# Minibinder variants against the phenylalanine–tRNA ligase B5 domain

The target was the B5 domain of the phenylalanine–tRNA ligase beta subunit from Mycoplasma mycoides subsp. mycoides SC.

Target sequence: KNKQSLEIKLNEINDLLGTNLTIKQIKSLFKHLDFKITNKDDLLDFQIDQNRIDITSKNDLCEEVARLYSYDKIDE

Starting binder: SFRERIKRTVEREIEEARAEFQAYVELLQRNLGLSEAEARRRAAMRYVHALKDLLTILRAKLAKSSDPEFAASLEREVERTLDEAIAELRRLAQ

All structures were computer models, and effects on binding were predicted from their interfaces, not measured.

1. The first variant had phenylalanine in place of Leu54, which lay against target Tyr71 from the binder's second helix. The edit seemed to diminish predicted affinity. The ring still met Tyr71, but binder Lys61 lost its packing against target Ile74, so the added bulk may have disturbed the fit nearby.

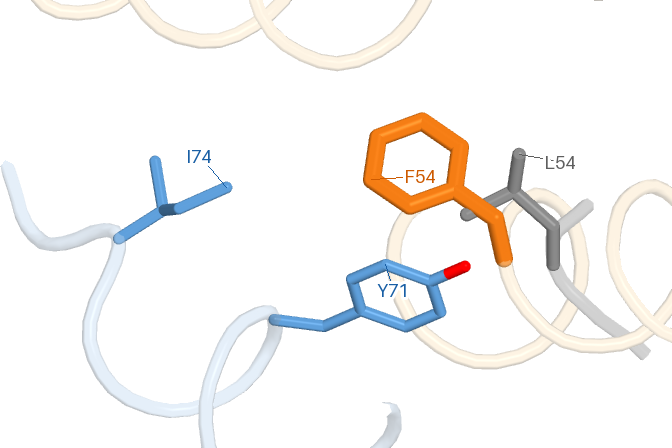
Phenylalanine (orange) in place of Leu54 (gray), with target Tyr71 and Ile74 in blue. In every panel, a dashed line is a polar contact in that particular model; the text goes by what most predictions agree on, which may be fewer bonds.

2. Asparagine went in place of Leu54, the same neighbor of target Tyr71. This left the design a far weaker predicted binder. Asn54 still reached Tyr71, but a small polar amide probably covered the aromatic ring less well than leucine did.

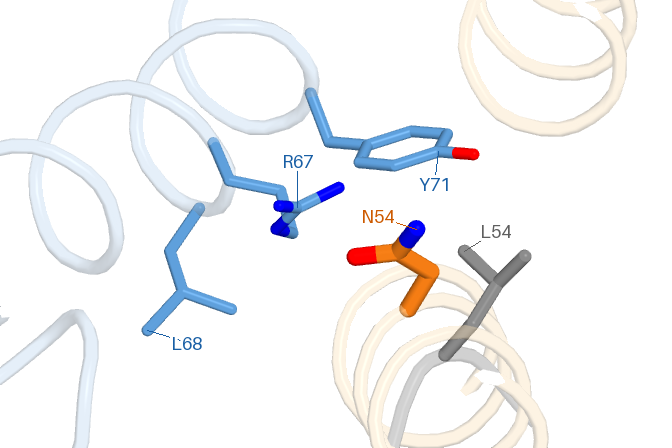
Asparagine in place of Leu54, with target Arg67, Leu68 and Tyr71.

3. Arginine went in place of Tyr47, a second-helix residue with no lasting target contact. Predicted binding was much lower, and the complex could not be modelled reliably. The contacts offered no explanation, though the tyrosine may have supported the binder's own fold.

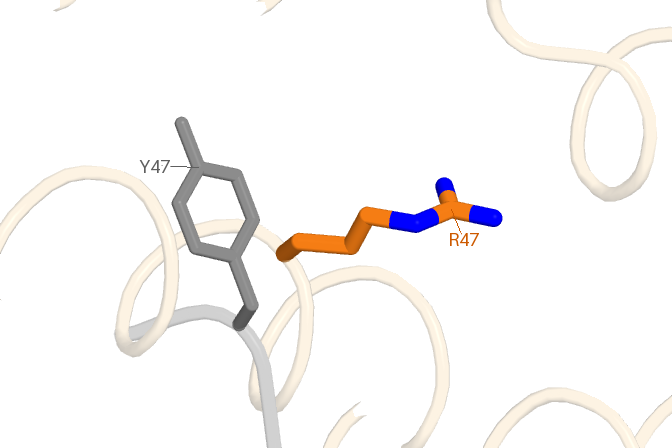
Arginine in place of Tyr47, with no target residue near enough to show.

4. Proline went in place of Ser65, a binder loop residue hydrogen-bonded to target Glu76. With this edit, the binder was expected to grip more loosely than the current lead, still the starting design. Proline, which cannot donate a hydrogen bond, made no consistent target contact and may also have constrained the loop.

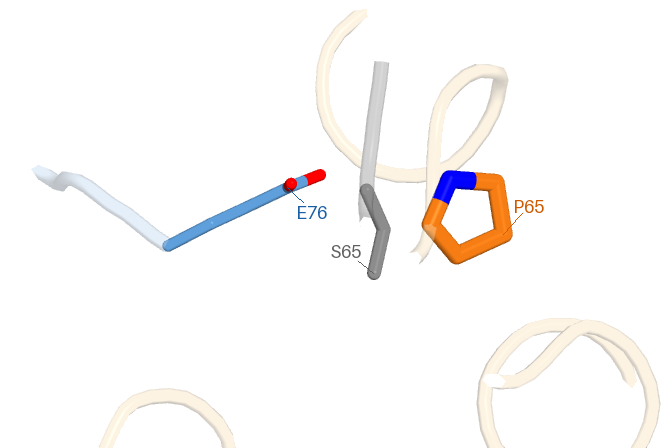
Proline in place of Ser65, with target Glu76.

5. This variant combined leucine in place of Phe2 with methionine in place of Leu54. Phe2, on the first helix, had rested against target Ile74, Asp75 and Glu76, and Leu54 against target Tyr71. The pair seemed to reduce modelled affinity. Met54 kept Tyr71, while Leu2 reached only Glu76. Reduced coverage was a plausible cause, but neither edit was tested alone.

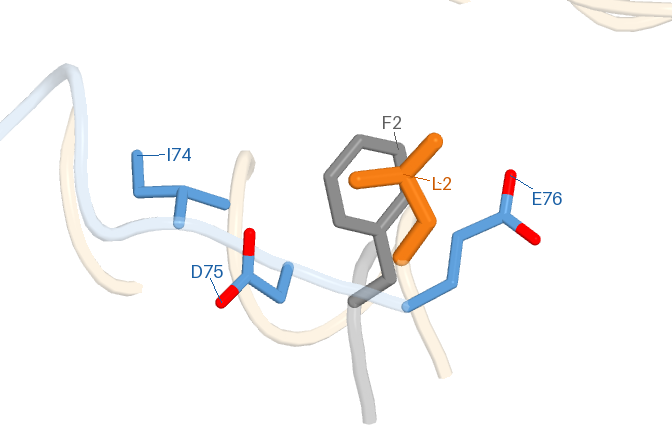
Leucine in place of Phe2, with target Ile74, Asp75 and Glu76.

6. Tyrosine went in place of Arg5, which hydrogen-bonded from the first helix to the backbone of target Asp75. The result was a much weaker binder in the prediction. Tyr5 and binder Leu58 both settled against target Ile74, which apparently did not make up for losing the bond and a positive charge near this acidic stretch.

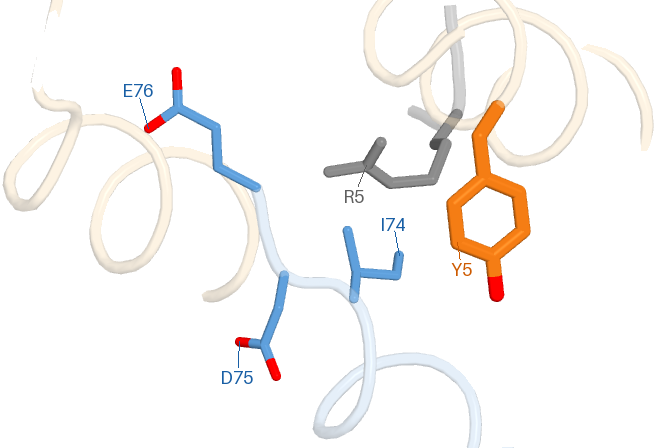
Tyrosine in place of Arg5, with target Ile74, Asp75 and Glu76.

7. Arginine went in place of Tyr24, a first-helix residue that only grazed target Asp54. Computed binding was higher, and this variant became the current lead. Arg24 formed a salt bridge with target Glu63, the likely source of the gain. Binder Met45 also met target Asp54, and the backbone of binder Ala50 hydrogen-bonded to target Arg67.

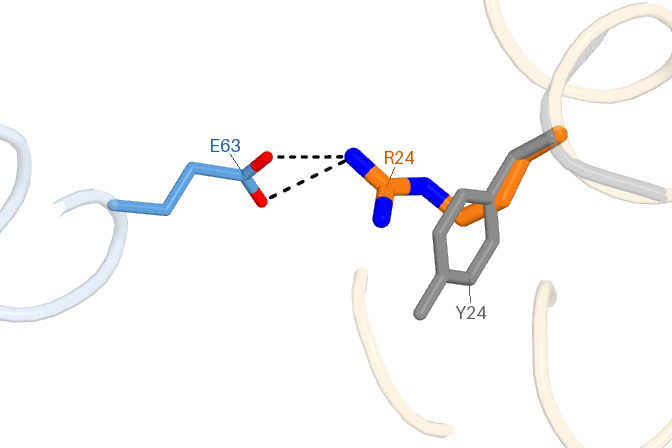
Arginine in place of Tyr24, with target Glu63 and the previous binder overlaid on the new pose.

8. Tryptophan went in place of Thr9, which touched target Ile74 from the first helix. After this edit, the binder was predicted to hold far more loosely than the current lead. Trp9 reached target Tyr71 as well as Ile74, but hydrogen bonds from binder Glu13 to Tyr71 and binder Ala50 to target Arg67 disappeared. The large ring probably displaced its neighbors.

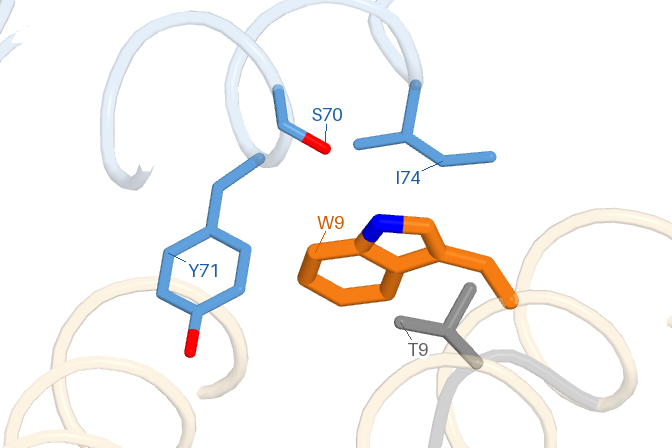
Tryptophan in place of Thr9, with target Ser70, Tyr71 and Ile74 and the previous binder overlaid on the new pose.

9. Phenylalanine in place of Leu54, beside target Tyr71, came up again, now with Arg24 present. It seemed to leave predicted affinity about intact, and the current lead kept leucine. Phe54 held Tyr71 and the first helix gained packing, while binder Arg46 lost its bonds to target Asp54. These shifts may have cancelled out, suggesting that the ring's cost depended on the surrounding design.

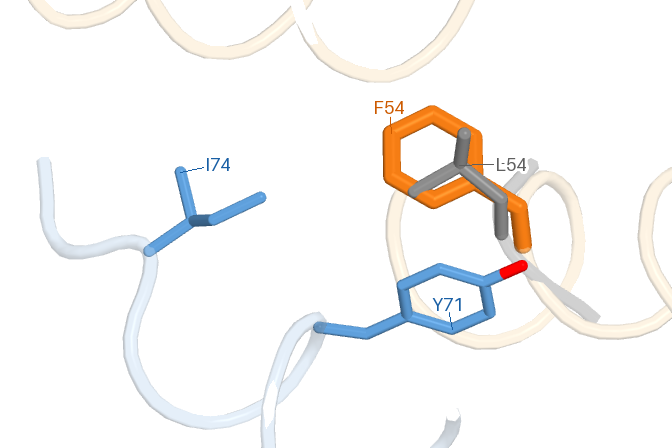
Phenylalanine in place of Leu54, with target Tyr71 and Ile74.

10. The second helix received histidine in place of Arg46 and aspartate in place of His49. Arg46 had formed salt bridges with target Asp54, Asp60 and Glu63, and His49 had leaned on target Arg52. The edits made for a far weaker predicted binder. His46 hydrogen-bonded to Asp54 without any salt bridge, and Asp49 brought a negative charge near that same aspartate. Either edit could have spoiled the charge match.

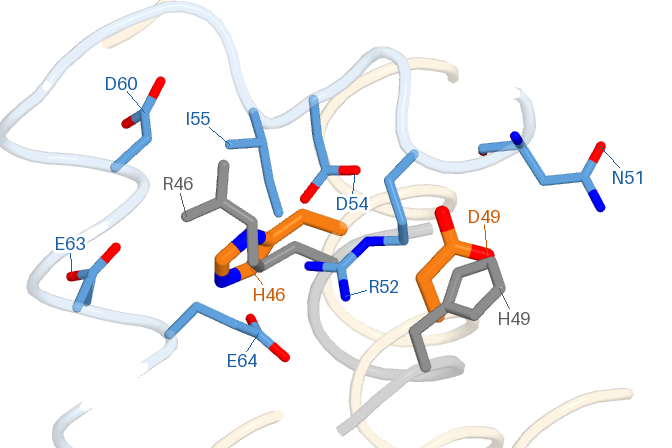
Histidine in place of Arg46 and aspartate in place of His49, with target Arg52, Asp54, Asp60 and Glu63.

11. Leucine went in place of Glu13, a first-helix residue that lay against target Tyr71 and hydrogen-bonded to it. Modelled binding was higher, and the edit joined Arg24 in the current lead. Leu13 kept the packing without the bond, while binder Thr9 gained contact with Tyr71 and binder Phe2 with target Ile74. A nonpolar side chain probably suited this patch better than a partly buried charge.

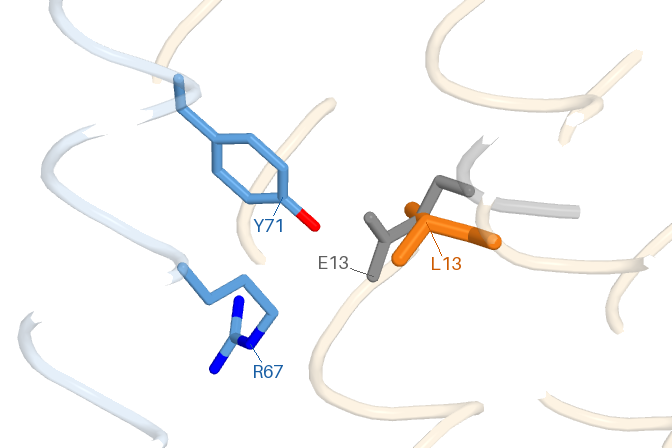
Leucine in place of Glu13, with target Arg67 and Tyr71.

12. Glutamine went in place of Arg46, which now paired with target Asp54, Asp60, Glu63 and Glu64. The expected grip became much looser than the current lead's. Gln46 merely rested against Asp54, suggesting that a neutral polar group could not stand in for arginine in this acidic cluster.

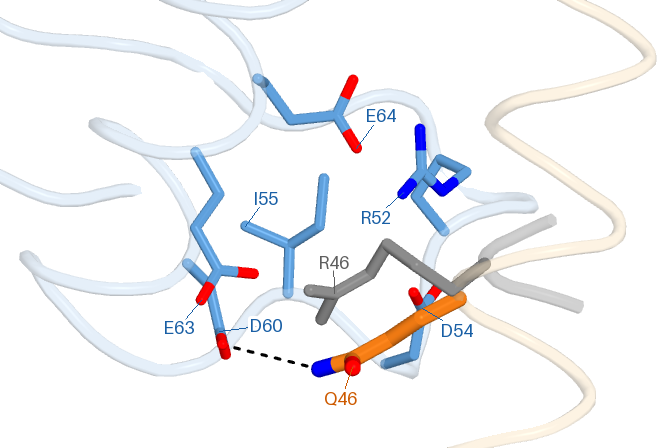
Glutamine in place of Arg46, with target Asp54, Asp60, Glu63 and Glu64.

13. Leucine went in place of Arg46, facing the same acidic target residues. It seemed to cut predicted affinity sharply. No dependable bound arrangement emerged, so new contacts could not be assigned, but losing the salt bridges was again the likely cause.

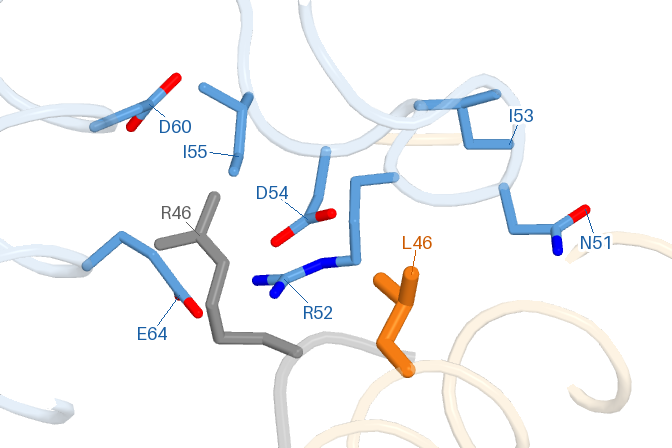
Leucine in place of Arg46, with target Arg52, Asp54, Asp60 and Glu64.

14. Aspartate went in place of Ala50, which sat against target Arg67 from the second helix and made a backbone hydrogen bond to target Tyr71. This left a far weaker binder in the model. Asp50 gained a salt bridge with Arg67 but also came close to target Glu64. Repulsion and the cost of burying a charge probably outweighed the new pairing.

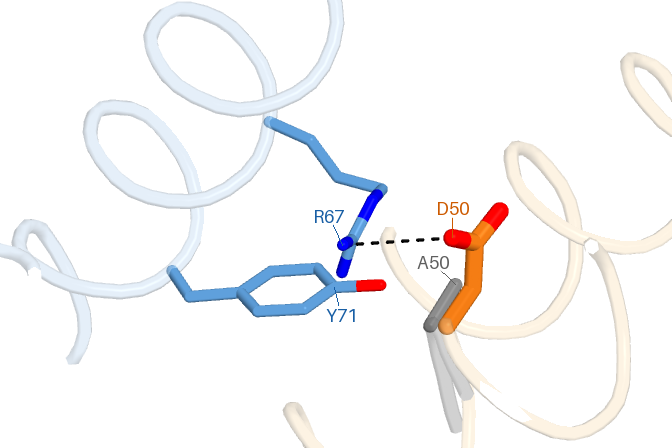
Aspartate in place of Ala50, with target Arg67 and Tyr71.

15. Tyrosine went in place of Arg46, the partner of the target's acidic cluster. Computed binding was far lower. Tyr46 only brushed target Asp54, and binder Arg24 lost its salt bridge with target Glu63. Aromatic bulk was apparently no substitute for positive charge.

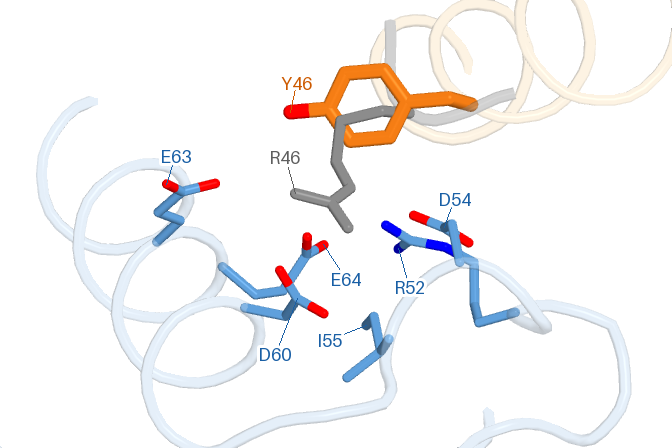
Tyrosine in place of Arg46, with target Asp54, Asp60, Glu63 and Glu64.

16. This variant had glutamate in place of Arg24, which paired with target Glu63, and tyrosine in place of Leu54, which touched target Tyr71. It was predicted to grip much more loosely than the current lead. Tyr54 stayed on Tyr71, while Glu24 found no stable partner. The charge reversal plausibly hurt, though its share could not be separated from the tyrosine's.

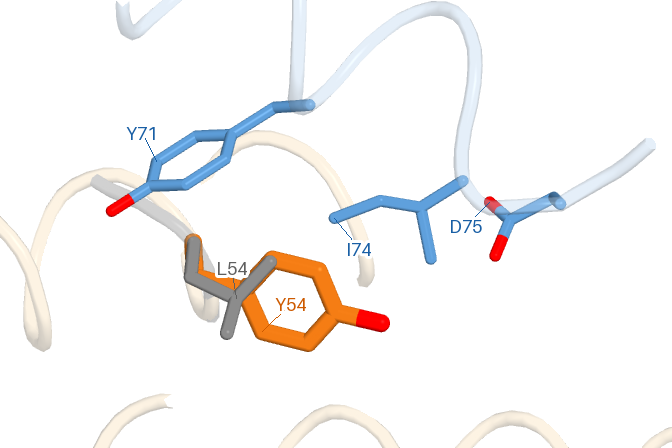
Tyrosine in place of Leu54, with target Tyr71, Ile74 and Asp75.

17. Glutamine went in place of Ala17 on the first helix, and valine in place of Met45 on the second. Ala17 had no regular target contact, while Met45 lay against target Ile53 and Asp54. The pair seemed to enhance predicted affinity, and both edits were kept. Gln17 only skimmed target Arg67 and Tyr71, and Val45 retained Asp54. Binder Val10 and Leu13 gained target Ile74 as binder Phe2 let go of it. The first helix may have seated better, but neither edit could be credited alone.

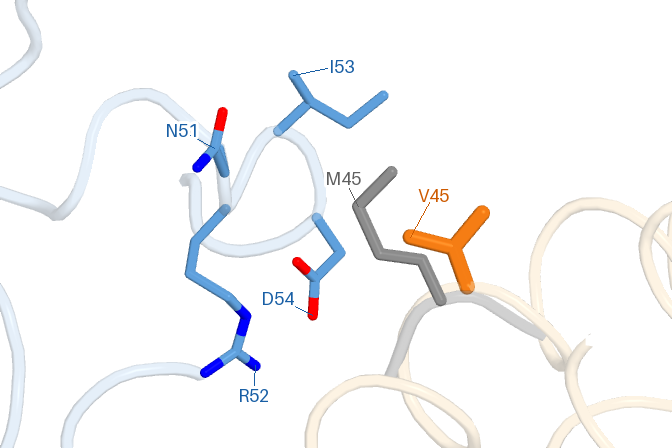
Valine in place of Met45, with target Asn51, Arg52, Ile53 and Asp54.

Variant 17 was the best design overall, carrying Leu13, Gln17, Arg24 and Val45. It was predicted to bind far better than the starting design, and its interface was modelled with confidence.

Final binder: SFRERIKRTVERLIEEQRAEFQARVELLQRNLGLSEAEARRRAAVRYVHALKDLLTILRAKLAKSSDPEFAASLEREVERTLDEAIAELRRLAQ

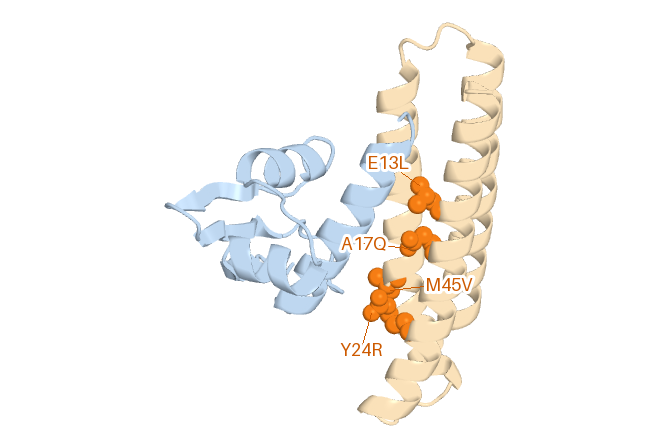
The final complex, with the target pale blue, the binder pale orange and side chains changed from the start as orange spheres.

The predictions favored positive charge facing the target's acidic cluster: binder Arg46 against Asp54, Asp60 and Glu63, and binder Arg24 against Glu63. They also favored mostly nonpolar, moderately sized side chains over target Tyr71 and Ile74, supplied by binder Thr9, Val10, Leu13, Leu54 and Ile57. Salt bridges from binder Asp53 to target Arg67, and from binder Lys61 to target Asp72 and Asp75, extended the final interface, though no edit tested them.

On the binder, the predictions disfavored every replacement tried for Arg46, as well as an acid at the small Ala50, tryptophan at position 9 and asparagine at position 54, where aromatic rings also brought no gain. They supported keeping Arg5, Ser65 and Tyr47, each tested only once, even though Tyr47 made no lasting contact with the target.